# Tuning a nanobody against a bacterial Aha1-like protein

Our target is a bacterial protein, the Activator of Hsp90 ATPase homologue 1/2-like C-terminal domain-containing protein.

Target sequence: MKISVEATILAPIEKVWRAYTTAEDIKQWNAASDDWHTTTAKVDLRVGGSFSSRMEAKNGSMGFDFAGTYTKIVENQLIEYSLGDRNVEVEFSKASEDSVTVRVTFDAESHYPIEQQQQGWQSILNNFKTFVETQ

Starting nanobody, numbered sequentially along the chain: ELQLVESGGGLVQAGGSLTVSCAASGFIFRDDPMGWSRQAPGKERELVAGIDTDGIGNYADTVKGRFTISRDNAKNTLYLQMNSLKPEDTAMYYCARIDPTVPLSSDEFYWGQGTQVTVSG

Predicted starting complex, target first:
């Protein structure tokens, strides 16, 4: 089952793309809630390259890697990647010279409520929007 | 069907020790990070300990040095050994399965039904 979230980001496409694909920027926006933070990030932006983000609970109780493999890249337009056996598609659509709609479409995981998964993905995308628009 | 069943809670005096357990089924236990959370009356749920797939435990500052998380992958069982218990440790303790590929808040991890730990004195 595929679920989509989206946001319109008031920035030029090149700025949006760079912020989505640069490891130091990913550290700033890539968390679903305030009780977690990303402490390191790595990006090998090519088909077959991997990415990873070390996510840690701020209270010290837990850490894990959010990691995957890029399966398709069309600069300033499209990123696809795998998370285990599930796929994610990120579309970048220029709405104007200074705005971009980013749509993230993901395969739903089977054990967690759909609404919680959608909320988590949307929260990350909203953080991304805020980050890009305040840089 | 994914199931997490906690057990081993009870009443214990301050300064005492208790081990709680979580029996897991319905997923490949060894492939997932696991954790323990707790919720005291009138408080938000707190993730107090996590264990990665390599068996490395991590602890919230409030329990570090007193609690030990461990896992037995052959028995699909997660443990929390709690020492030097304080009345502030009184809470319902929940086992949590963490899927690193699902961006959820700590309150939205998959939880069991919980086991009550009550520390008197």
């Amino acid at each position: 089952m595929k679920i989509s979230v989206e946001a319109t980001i008031l920035a030029p496409i090149e700025k949006v793309w760079r912020a989505y694909t640069t490891a130091e920027d990913i550290k700033q926006w890539n968390a679903a809630s305030d009780d977690w933070h990303t402490t390191t990030a790595k990006v090998d932006l090519r088909v077959g390259g991997s990415f990873s983000s070390r996510m840690e609970a701020k209270n010290g109780s837990m850490g894990f890697d959010f990691a995957g493999t890029y399966t398709k890249i069309v600069e300033n337009q499209l990123i696809e990647y795998s998370l285990g056996d599930r796929n994610v598609e990120v579309e970048f659509s220029k709405a104007s010279e200074d705005s971009v709609t980013v749509r993230v479409t993901f395969d739903a995981e089977s054990h967690y409520p759909i609404e919680q998964q959608q909320q988590g993905w949307q929260s990350i995308l909203n953080n991304f929007k805020t980050f890009v628009e305040t840089q | 069907e994914l199931q997490l069943v906690e057990s081993g809670g009870g009443l214990v005096q301050a300064g005492g020790s208790l081990t709680v357990s979580c029996a897991a089924s319905g997923f490949i236990f060894r492939d997932d990070p696991m954790g323990w959370s707790r919720q005291a009356p009138g408080k938000e749920r707190e993730l107090v300990a996590g264990i990665d797939t390599d068996g490395i435990g991590n602890y919230a500052d409030t329990v570090k040095g007193r609690f030990t998380i461990s896992r037995d992958n052959a028995k699909n069982t997660l443990y929390l050994q709690m020492n030097s218990l304080k009345p502030e440790d009184t809470a319902m303790y929940y086992c949590a399965r963490i899927d690193p590929t699902v961006p959820l808040s700590s309150d939205e991890f998959y939880w069991g039904q919980g086991t009550q730990v009550t520390v008197s004195g």

All structures here, and all verdicts on whether a change strengthens, weakens or preserves binding, are computed rather than measured.

## 1. Glu108Asn

We begin in the binder's CDR3 loop with Glu108Asn, which is predicted to bind more tightly. The glutamate rests against Gln116 on a target helix, while the shorter, neutral asparagine only grazes that residue and its neighbours. Elsewhere, binder Phe109 reaches target Met62, and binder Leu47 loses a backbone hydrogen bond to target Ser61. Perhaps less length or charge lets the loop settle better. We carry Asn108 forward.

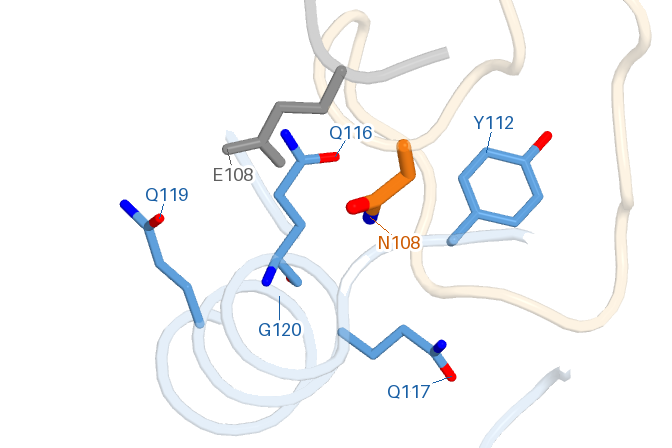
Glu108Asn, with the old side chain in gray, the new one in orange, and target Tyr112, Gln116, Gln117 and Gly120 in blue. The close-ups each come from a single predicted structure, whose polar contacts are dashed; the discussion ignores those that don't recur across predictions.

## 2. Pro103Lys

Staying in CDR3, we try Pro103Lys, and it is expected to hurt. Proline lies against a hydrophobic stretch of target helix at Gly120, Trp121 and Ile124. Lysine touches the same residues, so think about its character: a flexible, charged chain probably suits this surface less well than a compact, nonpolar ring. Proline stays.

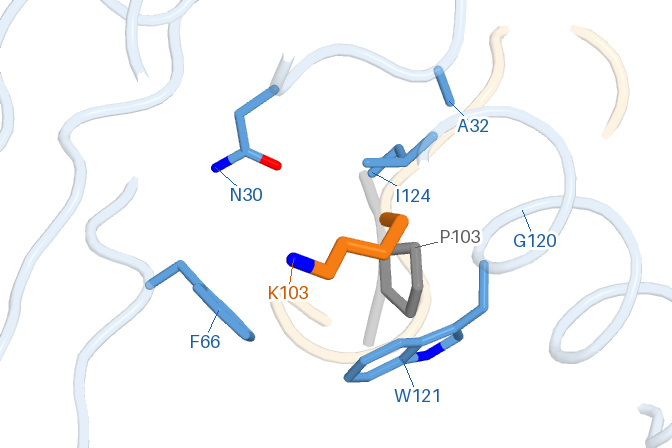
Pro103Lys beside target Gly120, Trp121 and Ile124.

## 3. Asp99His

Asp99His, also in CDR3, is predicted to destabilize the complex. The aspartate forms a salt bridge with target Arg86, although it sits near the like charge of target Glu109. Histidine contacts Glu109 and keeps touching target Tyr112, but the salt bridge is gone. Relieving the repulsion apparently does not repay what aspartate offers, and we keep Asp99.

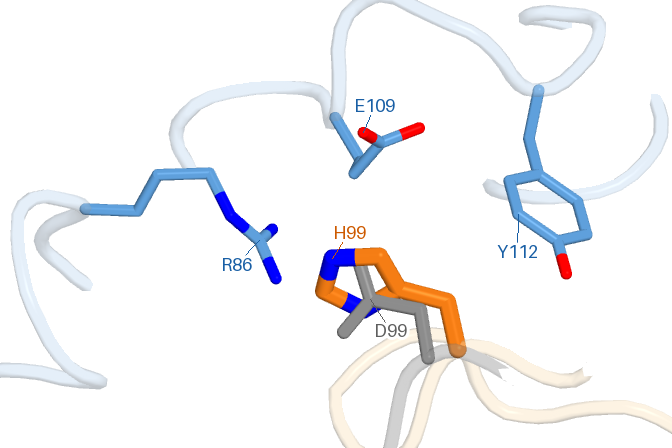
Asp99His among target Arg86, Glu109 and Tyr112.

## 4. Asp107Ala

With Asp107Ala in CDR3, the nanobody is less likely to bind, by the model. The aspartate only brushes target Gln116, and alanine makes no lasting contact, so the contacts do not explain this result. We retain Asp107. Compare its neighbour at 108, and you see that removing negative charge from this loop is no general recipe.

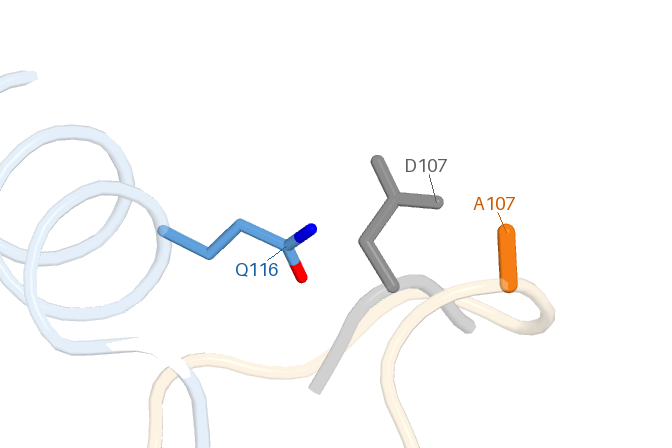
Asp107Ala near target Gln116.

## 5. Pro103Tyr

Back at binder position 103, Pro103Tyr is predicted to bind more weakly than the best design so far. Tyrosine keeps target Trp121 and Ile124, reaches Met55 and Phe66, and hydrogen-bonds to Asn30. But look along the loop: binder Asp99 loses its salt bridge to target Arg86, and binder Thr101 leaves target Leu83. Both lysine and tyrosine give up proline's backbone restraint, which suggests that loop shape matters here. We stay with proline.

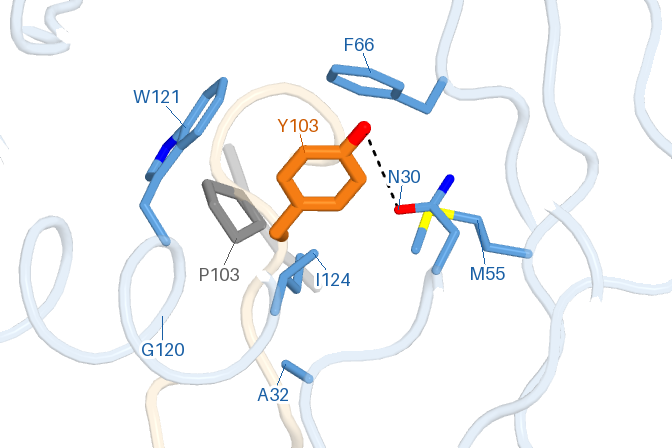
Pro103Tyr with target Asn30, Met55, Phe66, Trp121 and Ile124.

## 6. Gly50Ala

Now to CDR2, where Gly50Ala is predicted to be severely damaging. The glycine backbone hydrogen-bonds directly to the backbone of Ser61, in a target loop. Alanine loses that bond and touches target Met62 instead, and new contacts between binder Leu47 and target Ser61 do not compensate. Even a methyl group seems to obstruct the close approach of the two chains. Glycine remains.

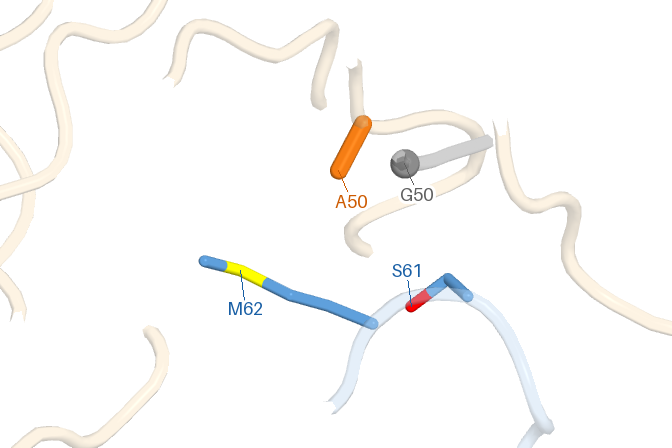
Gly50Ala next to target Ser61 and Met62.

## 7. Phe109Leu

What about Phe109Leu in CDR3? It is expected to hurt. The binder's phenylalanine nestles against Trp36 and Met62 on the target's strands, whereas leucine leaves both and only skims target Tyr112 and Gln116. Both side chains are hydrophobic, so the ring's reach and flat face are probably what count. We hold on to phenylalanine.

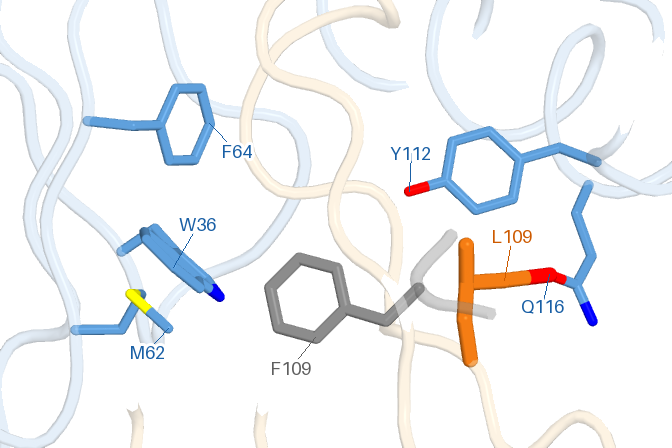
Phe109Leu with target Trp36, Met62, Tyr112 and Gln116.

## 8. Leu104Ile

Leu104Ile swaps one isomer for another in CDR3, and the prediction is weaker binding. Leucine contacts the aromatic rings of target Trp36 and Phe64. Isoleucine meets target Tyr112 instead, and the salt bridge from binder Asp99 to target Arg86 disappears. Branching next to the backbone may alter how this part of the loop sits. Leucine keeps its place.

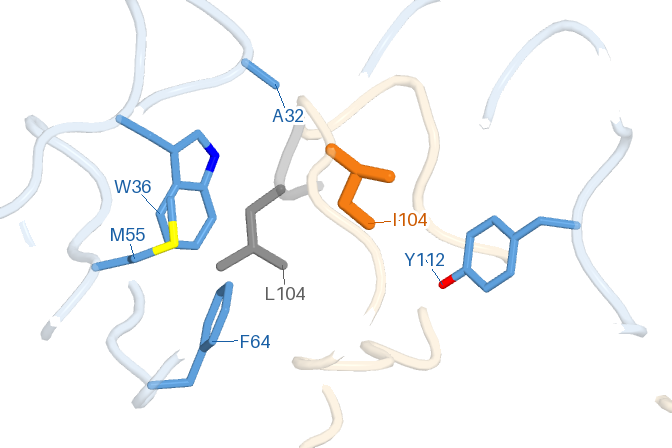
Leu104Ile among target Trp36, Phe64 and Tyr112.

## 9. Tyr59His

In CDR2, Tyr59His is predicted to be advantageous. The tyrosine's backbone hydrogen-bonds to that of target Gly60, while histidine makes only glancing contact with the target loop from Asn59 to Ser61. Binder Leu104 also loses touch with target Phe64. What we can see are losses, so the contacts leave the gain unexplained. His59 joins Asn108 in the best design so far.

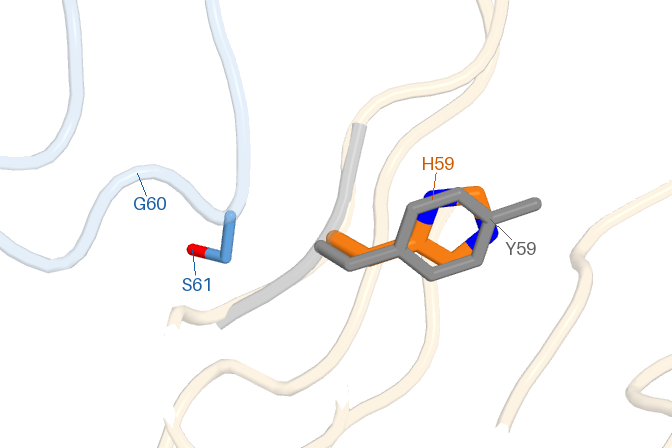
Tyr59His beside target Gly60 and Ser61.

## 10. Gly50Asp

Gly50Asp puts a charge into CDR2 and is predicted to destabilize the complex. Aspartate forms a salt bridge with target Arg54 and touches target Gly63, but the backbone bond to target Ser61 is lost. The nanobody shifts its pose, trading backbone bonds to target Asn59 for others along that loop. The new contacts may explain why the penalty is milder than alanine's. We keep glycine.

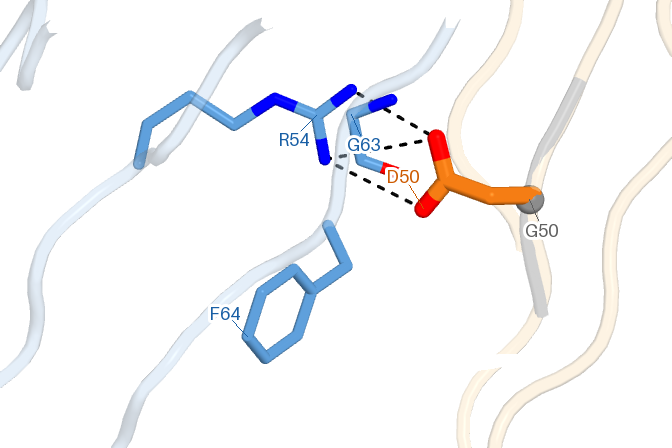
Gly50Asp, with the old binder laid onto the new pose, near target Arg54, Gly63 and Phe64.

## 11. Ile98Leu

By the model, Ile98Leu in CDR3 makes the nanobody less likely to bind. Isoleucine spans target Met62 and Phe64, but leucine holds only Met62. Binder Pro33 also loses target Phe64, and binder Val102 loses target Tyr112. Notice that the preference is the reverse of that at 104, so each site seems to select a particular hydrophobic shape. Isoleucine stays.

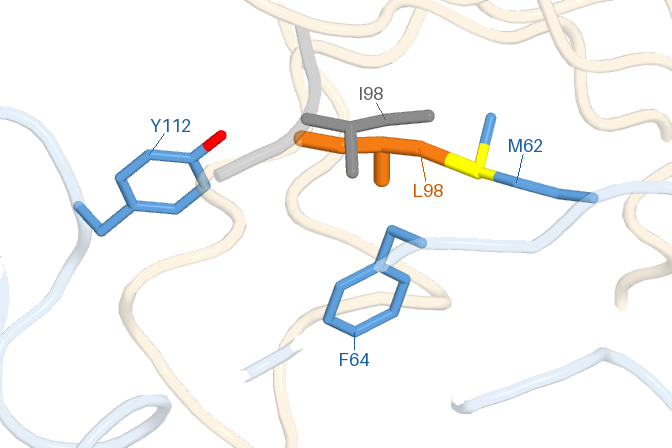
Ile98Leu with target Met62, Phe64 and Tyr112.

## 12. Gly50Ala

Here is Gly50Ala again, now with binder His59 in place, and it is predicted to bind far more weakly. Once more, the backbone bond to target Ser61 gives way to contact with Met62. This time binder Pro33 and Ile98 also part from target Phe64, and binder Leu47 from target Trp36. Every replacement tried at 50 breaks the same bond, which points to a need for glycine, and we leave it there.

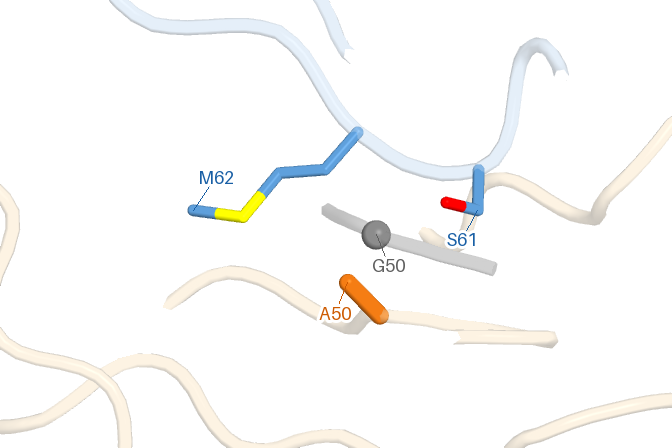
Gly50Ala alongside target Ser61 and Met62.

## 13. Leu104Val

Shortening a CDR3 side chain with Leu104Val is predicted to be damaging. In the best design so far, this leucine touches target Trp36 and Met55. Valine keeps Trp36 but exchanges Met55 for Phe64, and binder Asn108 slips off target Gln116. Like isoleucine, valine branches beside the backbone, supporting the idea that this site prefers its bulk farther out. We continue with leucine.

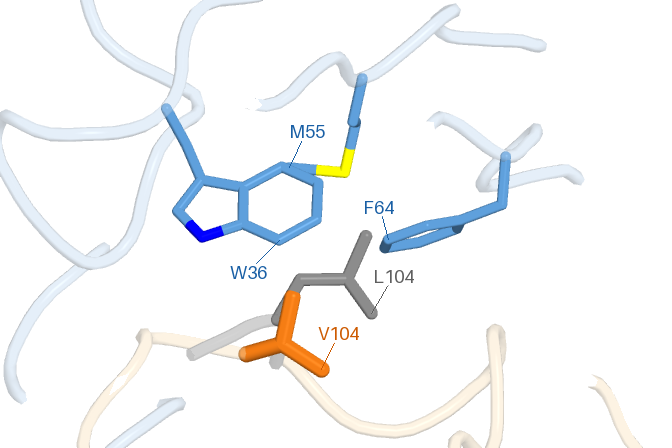
Leu104Val among target Trp36, Met55 and Phe64.

## 14. Asp32Tyr

Over in CDR1, Asp32Tyr is expected to help. Neither residue makes steady contact with the target, so we have no direct explanation. An indirect effect on charge or loop shape is possible, since the adjacent binder Pro33 touches target Phe64, but that is conjecture. We carry Tyr32 forward.

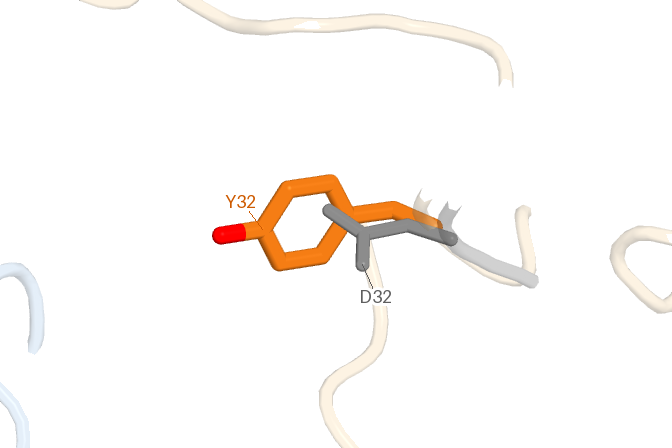
Asp32Tyr, with no target residue close enough to be drawn.

## 15. Asp99Pro

Returning to CDR3, we find that Asp99Pro is predicted to destabilize the complex greatly. Proline keeps the contact with target Tyr112 and removes the like charge near target Glu109. Yet its binder neighbours suffer: Pro100 loses target Phe64, Thr101 loses a hydrogen bond to target Arg86, and Val102 loses target Glu109. Proline restricts the backbone and lacks an amide hydrogen, so it probably distorts this stretch. Aspartate stays.

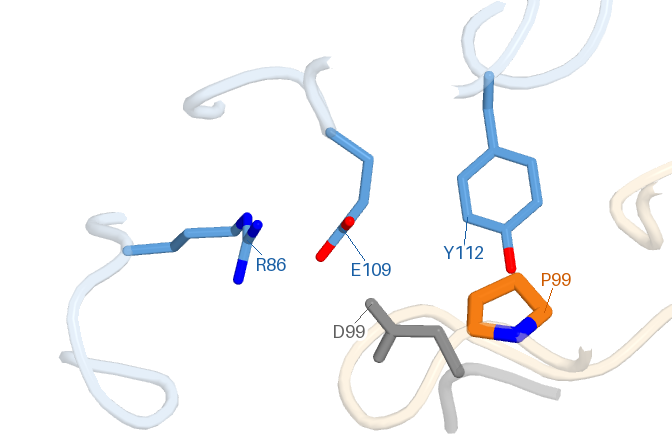
Asp99Pro with target Arg86, Glu109 and Tyr112.

## What this target wants from a binder

Our best design overall is Asp32Tyr + Tyr59His + Glu108Asn. It is predicted to bind far more tightly than the start, and its interface is modelled with confidence.

Final sequence: ELQLVESGGGLVQAGGSLTVSCAASGFIFRDYPMGWSRQAPGKERELVAGIDTDGIGNHADTVKGRFTISRDNAKNTLYLQMNSLKPEDTAMYYCARIDPTVPLSSDNFYWGQGTQVTVSG

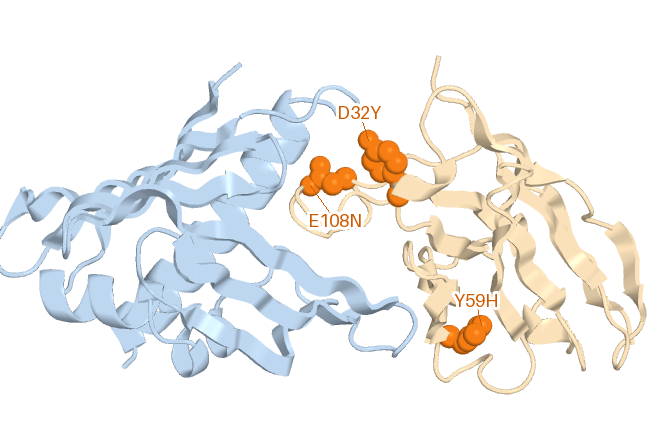
The whole final complex, with the target in pale blue, the binder in pale orange and the side chains that differ from the start as orange spheres.

So what do the predictions favor? CDR3 carries most of the interface, and it calls for precise hydrophobic shapes. Binder Ile98, Leu104 and aromatic Phe109 cover the target's strand residues Trp36, Met55, Met62 and Phe64, while compact Pro103 meets the target helix around Trp121. At the polar edge, binder Arg97 pairs with target Glu109 and binder Thr101 hydrogen-bonds to target Arg86, though no variant tests either. In CDR2, glycine at 50 allows the backbone bond to target Ser61.

The predicted gains come where the binder's side chains touch lightly or not at all: tyrosine at 32, histidine at 59 and a short, neutral asparagine at 108. The predictions also favor keeping the aspartates at 99 and 107. They argue against long or bulky residues at 103, against seemingly conservative swaps in the hydrophobic patch and, above all, against proline at 99 or adding even a methyl group at 50.